# Editing a minibinder against a Robinsoniella immunoglobulin-like domain

The target was a bacterial spore germination immunoglobulin-like domain-containing protein from Robinsoniella, possibly just one domain of it.

Target sequence: MIRIRQAWKNKLLLAASAMCMLAGGFYTGLGIYTAWYPSELPLVRDNTARERENDRKEEQNSLLADAMQYINIESVIYFQNPDDKGTIRLANDSRNRFCIKGSILSDRDGSVLYESDGIDPGFYIDSVYLNTKLEPGVYPCTVLIQFYQTEDDRYIGETARKAVVIIER

Starting binder: DEEEELEEYEELAERLTEEAEEEGVESISDEDFARLAELSRRFGKFPLLPDKSDGEQHWVIAAPPR

Predicted complex (target, then binder):
Amino acid sequence: MIRIRQAWKNKLLLAASAMCMLAGGFYTGLGIYTAWYPSELPLVRDNTARERENDRKEEQNSLLADAMQYINIESVIYFQNPDDKGTIRLANDSRNRFCIKGSILSDRDGSVLYESDGIDPGFYIDSVYLNTKLEPGVYPCTVLIQFYQTEDDRYIGETARKAVVIIER
Amino acid sequence: DEEEELEEYEELAERLTEEAEEEGVESISDEDFARLAELSRRFGKFPLLPDKSDGEQHWVIAAPPR
Repeated sequence: MIRIRQAWKNKLLLAASAMCMLAGGFYTGLGIYTAWYPSELPLVRDNTARERENDRKEEQNSLLADAMQYINIESVIYFQNPDDKGTIRLANDSRNRFCIKGSILSDRDGSVLYESDGIDPGFYIDSVYLNTKLEPGVYPCTVLIQFYQTEDDRYIGETARKAVVIIER
Repeated sequence: DEEEELEEYEELAERLTEEAEEEGVESISDEDFARLAELSRRFGKFPLLPDKSDGEQHWVIAAPPR
């Protein structure tokens, strides 16, 4: 069963806020509501992302073009050593309509090896440092891409692709 | 119900992924693409569809507008 996690979390927060309003009085709802919502809004944009020159294009008018989000993700992420940057090529095509976050998750234990901030359409991150030092080796991973509405940073959903992180030395 | 829709989603995602691999994402009907987008948004998981239009492999997802 796949659930929209944001929607369930919002429903629980709204219910708790309503109970607090009943107990605390009519005008405290905005204050209580604000205290209950996660502090991760708005989505912070990644300051390491770079804009691609002259890459923006007009949106297509067909239903297919309107509904399409274009994703380019490396399946092999190579690091010469754990202290260097590796090439990830995490790009959000200028034709896209969603902001994205990209993460690299270890298949072994689910730990987060890398997580970007928000990347708007037309921007990309070419290379990154990992969040942790890994011994040399080959690490089966999953690249998780999360989609957010660009206008209000609302979470939309996610997709994933298998990958391999290689630490040479 | 939710269980039936999940089964429809999984079957549709598998079929359209195979269609995209064999014939390209452009071969998918507008109706199928819109339904996949609707179900993907409802369940919060968007299957990657291979896009082979330029001879390099890229991916797309089916997502509803706005």

Every structure and binding effect here was computed, and none was measured.

## The loop after helix 2

The first step was Phe46Asp. The binder's Phe46 lay against target Phe147, Ile156 and Gly157, with backbone hydrogen bonds to Glu158 and Thr159. On this prediction, the edit would make binding much weaker. No reliable pose emerged, probably because a small, charged side chain could not replace a ring on that nonpolar patch.

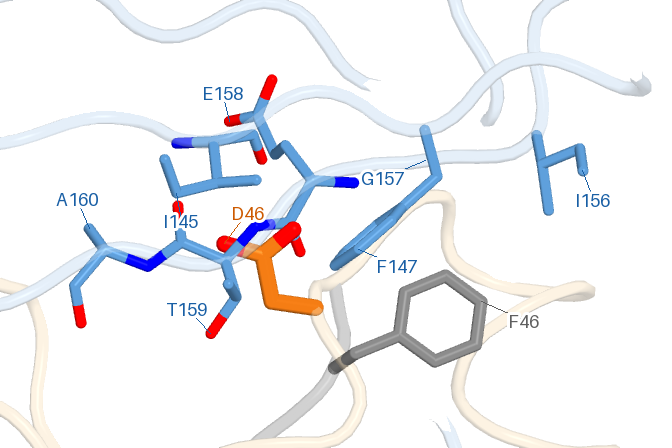
Phe46Asp on the earlier pose, with the old side chain gray, the new one orange and target residues, including Phe147 and Ile156, blue. Dashes in these pictures mark polar contacts in a single prediction; only those that persist from model to model count as bonds in the text.

## Helix 2 and the end of the binder's strand

Next came Ala34Leu, at a helix 2 position with no consistent target contact. With this edit applied, contact with the target was expected to strengthen, and it was carried forward. Leu34 reached Leu63 and Leu64 on a target helix, suggesting that the longer side chain buried extra hydrophobic surface. The pose also shifted, adding hydrogen bonds from binder Arg41 to target Gln149 and between the backbones of binder Gln57 and target Ile73.

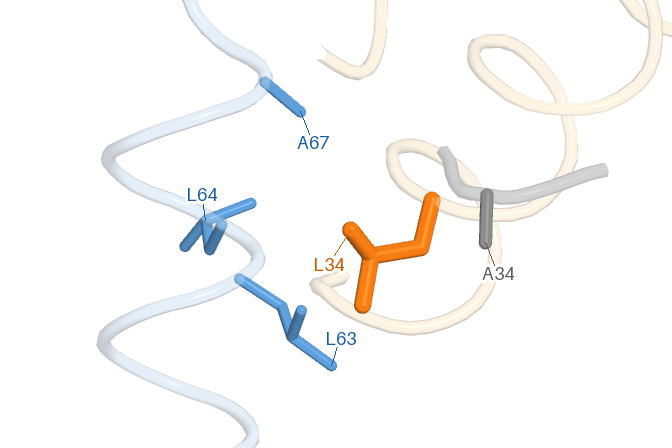
Ala34Leu beside target Leu63, Leu64 and Ala67.

Ala62Gly changed a strand residue that only grazed target Ala67. Relative to the running best, it greatly weakened the predicted association, leaving no dependable pose. So slight a contact hardly explained this, but glycine's flexibility may have unsettled the strand.

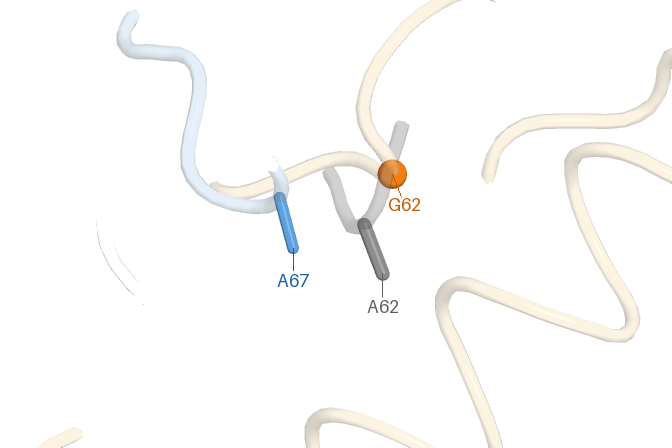
Ala62Gly near target Ala67.

Ala63Arg followed. The binder's Ala63 rested on target Phe98 and hydrogen-bonded through its backbone to Ala67 and Gln69. Predicted affinity stood far below that of the running best. The complex could not be modelled with confidence, perhaps because arginine was too bulky for this spot.

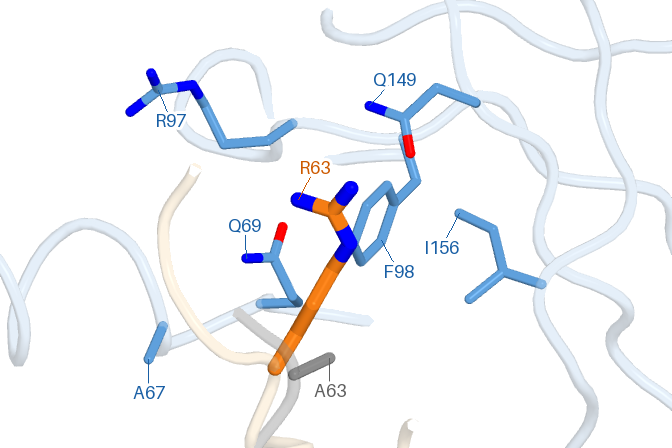
Ala63Arg on the earlier pose, near target Ala67, Gln69, Arg97 and Phe98.

Pro65Gly altered the binder's tail, where proline touched target Asp66 and Arg97 and made a backbone hydrogen bond to Gln149. On this prediction, binding would be about the same, so the running best stayed. Gly65 hydrogen-bonded to target Asp66 through its backbone, while binder Gln57 and His58 lost their bonds to target Ile73 and Asn72. The proline ring seemed dispensable.

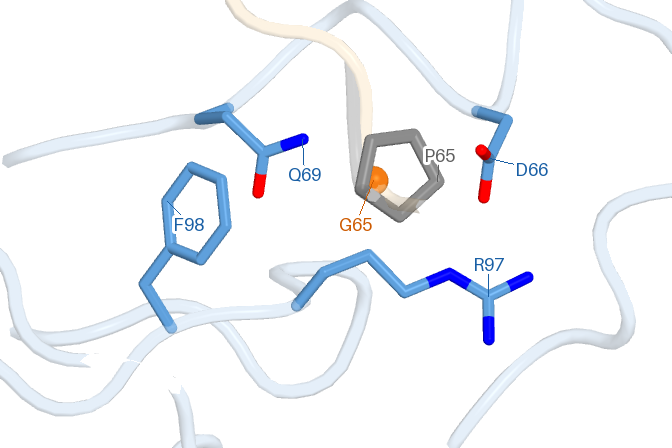
Pro65Gly near target Asp66 and Arg97, with the old binder laid onto the new pose.

## Contacts flanking the strand

The next step paired Leu34Ala with Gln57Leu. Leu34 had covered target Leu63 and Leu64, while Gln57, in the loop before the strand, hydrogen-bonded to target Ile73 and Glu74. With both applied, contact with the target was expected to weaken. The pose moved, and neither new residue held a steady contact. This fitted the earlier benefit of Leu34, though Gln57Leu may have contributed too.

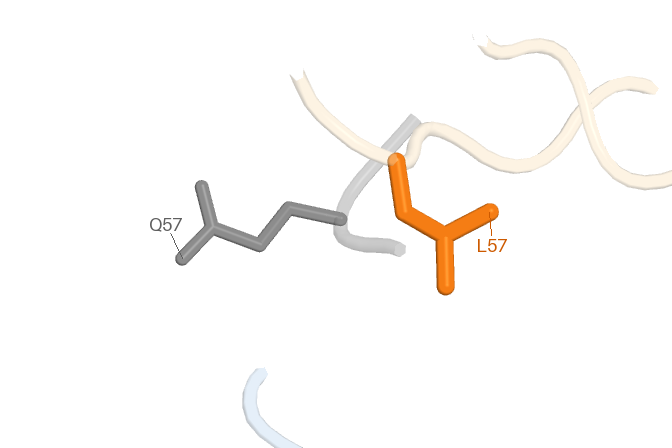
Gln57Leu, with the old binder laid onto the new pose and no target residue close enough to draw.

Ala63Asn and Pro64Leu came together. The binder's Ala63 had its contacts with target Ala67, Gln69 and Phe98, and Pro64 just brushed Ala67 and Phe98. Relative to the running best, the pair weakened the modelled association. In a shifted pose, Asn63 kept its Ala67 and Phe98 contacts but lost the Gln69 bond, and Leu64 made only glancing contact. Either added bulk or the loss of proline's rigidity could have been responsible.

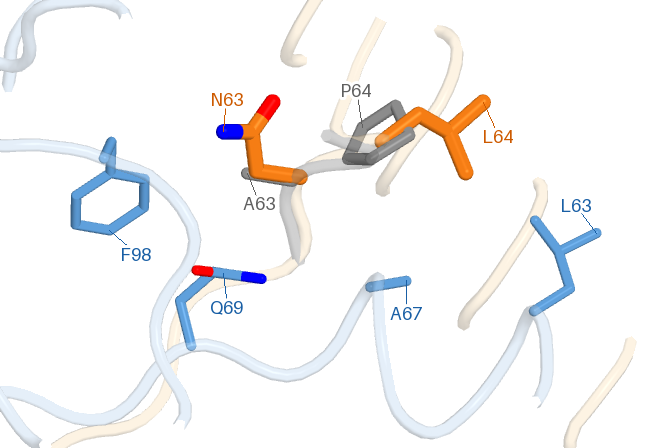
Ala63Asn and Pro64Leu near target Leu63, Ala67, Gln69 and Phe98, with the old binder laid onto the new pose.

## The aromatic contacts

Phe46Tyr was combined with Trp59Leu. Phe46 sat on the target patch around Phe147 and Ile156, while Trp59, in the strand, touched target Ile73 and Arg161 and paired its backbone with Ile71. Computed affinity stood far below that of the running best. Both new residues kept their backbone bonds, but the pose shifted and binder Arg41 lost target Gln149 and Ile156. The added hydroxyl or the missing ring at 59 might have caused this, and the step could not separate them.

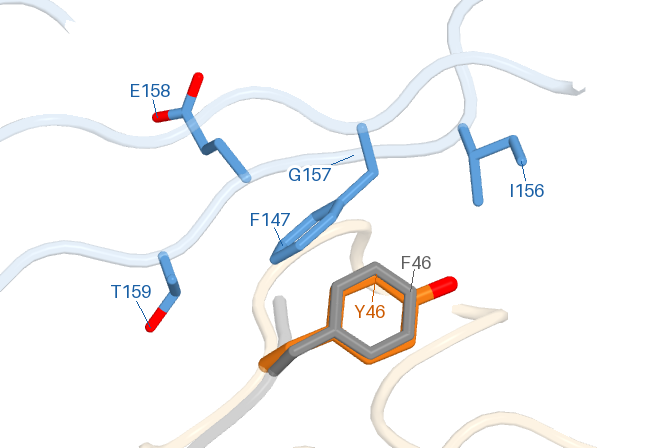
Phe46Tyr against target Phe147 and Ile156 through Thr159.

Phe33Ser arrived with Phe46Met. Phe33, on helix 2, packed against target Leu64, Ala67 and Met68, while Phe46 covered Phe147 and Ile156 through Glu158. On this prediction, the pair would make binding much weaker. The binder shifted, with Ser33 retaining only Met68 and Met46 scarcely reaching Glu158 and Thr159. Removing both rings probably cost too much hydrophobic packing.

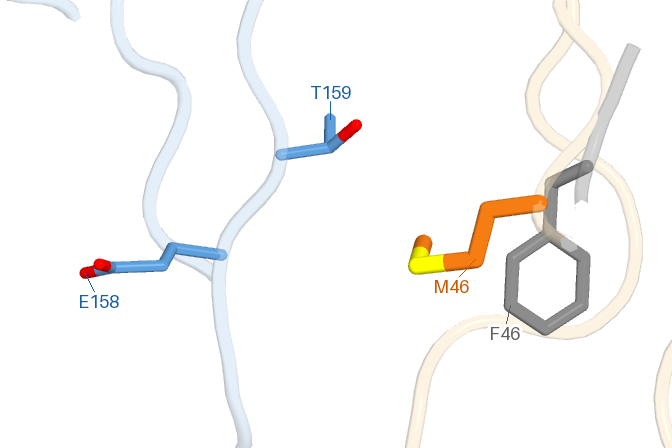
Phe46Met near target Glu158 and Thr159, with the old binder laid onto the new pose.

Trp59Phe was then tried alone, at the residue touching target Ile71, Ile73 and Arg161. With it applied, contact with the target was expected to strengthen, and it joined the running best. Phe59 kept the Ile71 backbone bond and the Arg161 packing but no longer reached Ile73, and binder His58 lost its hydrogen bond to target Asn72. The contacts did not explain the gain, although a smaller ring may have fitted more comfortably.

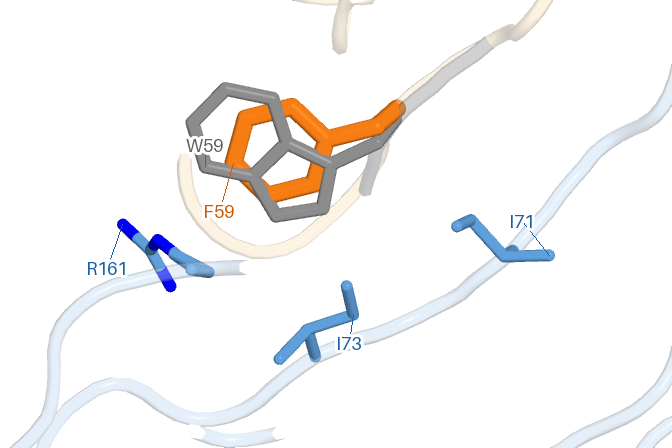
Trp59Phe by target Ile71, Ile73 and Arg161, with the old binder laid onto the new pose.

## The binder's strand and its surroundings

Ala37His was paired with Pro65Ser. Ala37, on helix 2, lightly touched target Ala67, and Pro65 contacted target Asp66, Arg97 and Gln149. Relative to the running best, the pair greatly weakened the predicted association, and no trustworthy pose resulted. Since glycine had been tolerated at 65, crowding by His37 was a reasonable suspect, though it was never tested alone.

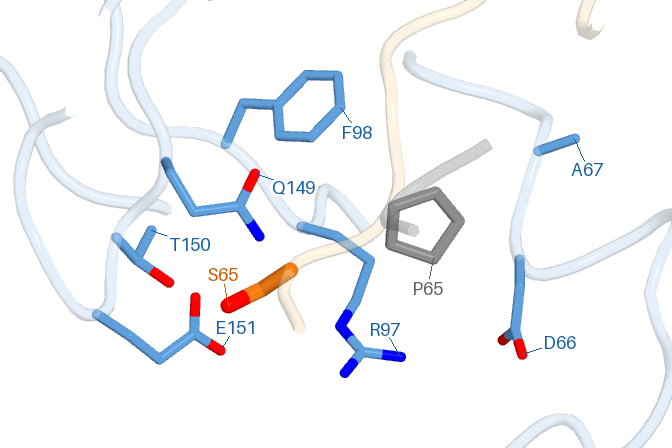
Pro65Ser on the earlier pose, near target Asp66, Arg97 and Gln149.

Glu56Leu and His58Val followed. The binder's Glu56, in the loop, was at the fringe of target Arg161, and His58, in the strand, leaned on target Asn72. Predicted affinity stood far below that of the running best, with no reliable pose. Nonpolar side chains may have suited these polar neighbours poorly, but the modest original contacts did not account for so large a drop.

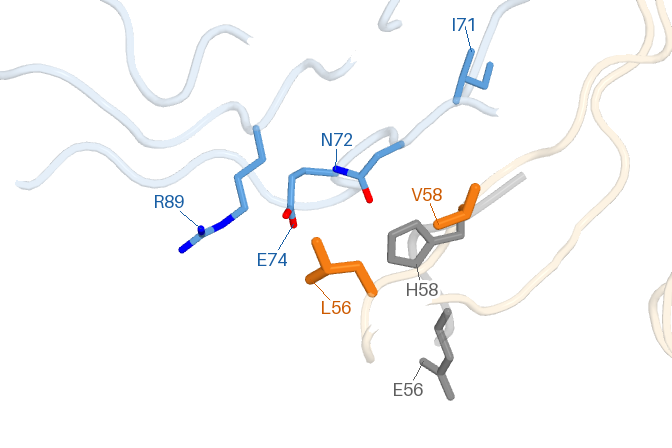
Glu56Leu and His58Val on the earlier pose, near target Ile71, Asn72, Glu74 and Arg89.

Ile61His changed a strand residue that paired its backbone with target Gln69 and packed against Gln69 and Phe147. On this prediction, binding would be much weaker. The binder docked differently, with His61 beside target Lys57, Gln60 and Asn61. A polar ring was probably a poor match for the site next to Phe147.

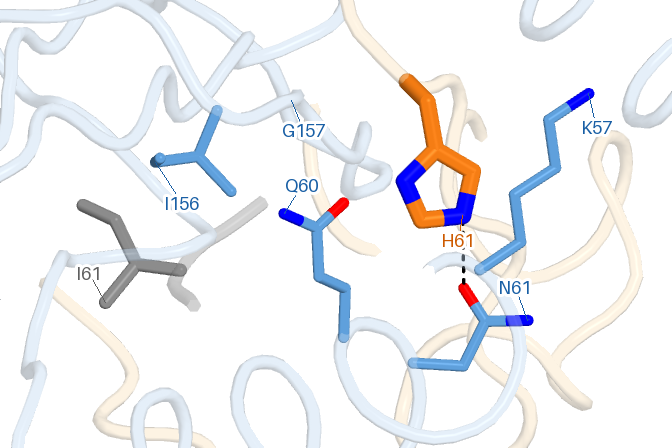
Ile61His near target Lys57, Gln60 and Asn61, with the old binder laid onto the new pose.

Glu14Met came with Phe59Gln. Glu14, on helix 1, barely met target Met19, whereas Phe59 bonded to target Ile71 and lay against Arg161. With both applied, contact with the target was expected to weaken sharply. The binder took a different pose in which neither residue made lasting contact. Losing the ring at 59 seemed the likelier cause, although the edits were not separated.

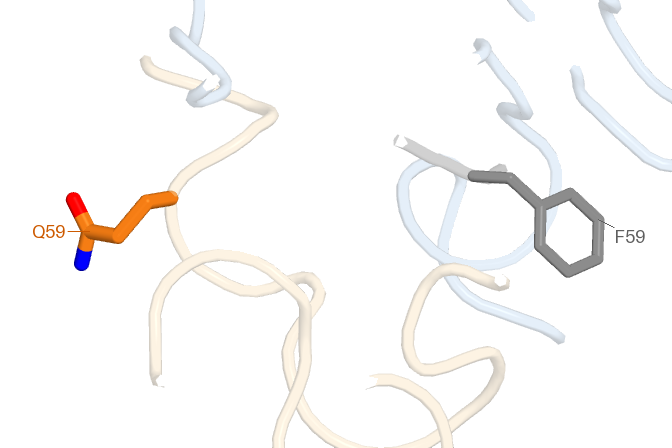
Phe59Gln, with the old binder laid onto the new pose and no target residue within drawing range.

The next step combined Gln57Asp and Ile61Val. Gln57 had a backbone bond to target Ile73, and Ile61 contacted target Gln69 and Phe147. Relative to the running best, the pair strengthened the modelled association, and both edits were kept. Asp57 retained the backbone bond and gained a salt bridge to target Arg161, despite lying against the like-charged Glu74. Val61, a branched residue well suited to strands, kept the Gln69 bond and Phe147 packing. The salt bridge offered a plausible reason, but either edit could have helped.

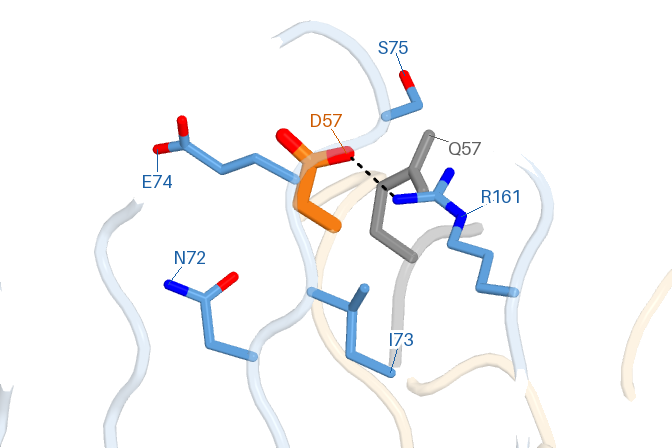
Gln57Asp among target Ile73, Glu74 and Arg161.

## The target face from Phe147 to Arg161

Leu48Arg changed a binder loop residue nestled against target Ile73, Thr159 and Arg161. Computed affinity stood far below that of the running best. In a different pose, Arg48 formed a salt bridge with target Glu74 and pressed against Arg89. The original site probably disfavored a positive charge beside Arg161.

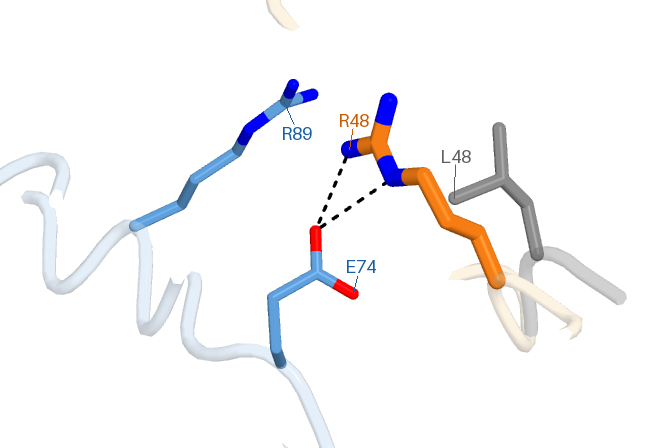
Leu48Arg near target Glu74 and Arg89, with the old binder laid onto the new pose.

Val61Arg replaced the strand residue that bonded to target Gln69 and touched Phe147. On this prediction, it would make binding much weaker. No convincing pose was found. Together with the histidine result, this suggested that the position needed a compact, nonpolar side chain.

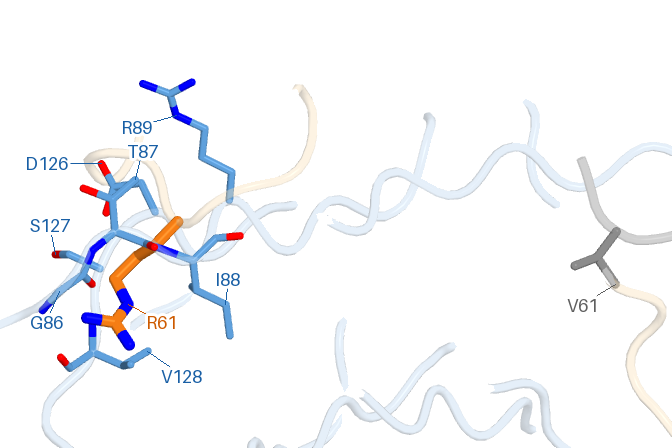
Val61Arg on the earlier pose, with target Gly86 through Arg89 and Asp126 through Val128.

Tyr9Ile was paired with Leu48Phe. Tyr9, on helix 1, had no regular target contact, while Leu48 touched target Ile73, Thr159 and Arg161. With both applied, contact with the target was expected to weaken greatly, so neither was kept. Ile9 also stayed clear of the target. Phe48 exchanged Ile73 for Ala160, and binder Arg41 lost target Gln149 and Ile156. The larger ring may have displaced the loop, or Tyr9Ile may have disturbed the binder's own fold.

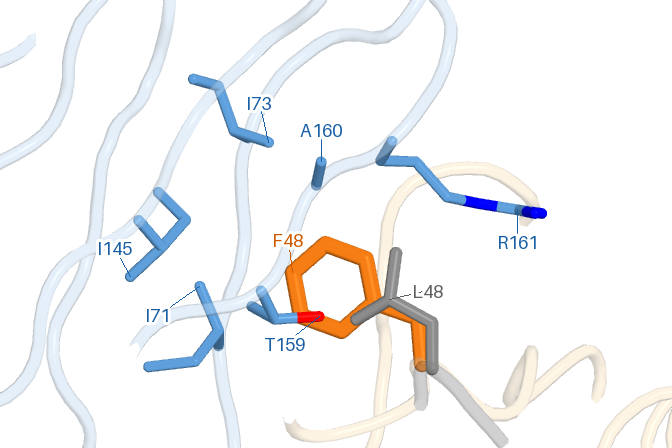
Leu48Phe among target Ile73, Thr159, Ala160 and Arg161.

## What this target wants from a binder

The best design carried Ala34Leu, Gln57Asp, Trp59Phe and Ile61Val. It was predicted to bind far better than the starting design, with a confidently modelled interface.

Final binder: DEEEELEEYEELAERLTEEAEEEGVESISDEDFLRLAELSRRFGKFPLLPDKSDGEDHFVVAAPPR

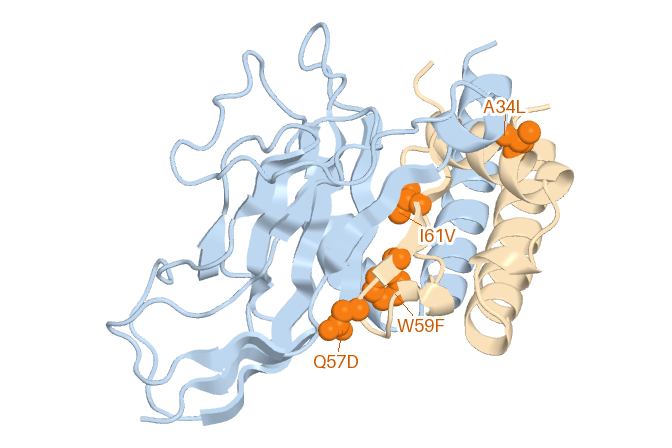
The final complex, with the target pale blue, the binder pale orange and side chains that differ from the start as orange spheres.

The predictions favored backbone pairing from binder residues 57, 59, 61 and 63 to target Ile73, Ile71, Gln69 and Ala67. Along that stretch they preferred Phe59 against target Arg161, valine or isoleucine at 61 against Phe147, and alanine at 62 and 63. Asp57 suited the nearby Arg161, although its benefit was seen only together with Val61.

They also favored hydrophobic packing around the strand. Binder Phe33 and Leu34 covered the target helix around Leu63 and Leu64, Phe46 covered Phe147 and Ile156, and Leu48 fitted among Ile73, Thr159 and Arg161. Binder Gly44 and Phe46 added backbone bonds to target Glu158.

The clearest things to avoid in the binder, on these predictions, were aspartate at 46, arginine at 48, 61 or 63, histidine at 61 and glycine at 62. Nonaromatic residues at 59 and larger ones at 37 or 48 also looked risky, though the evidence for size and ring loss came largely from paired edits. Position 65 tolerated glycine.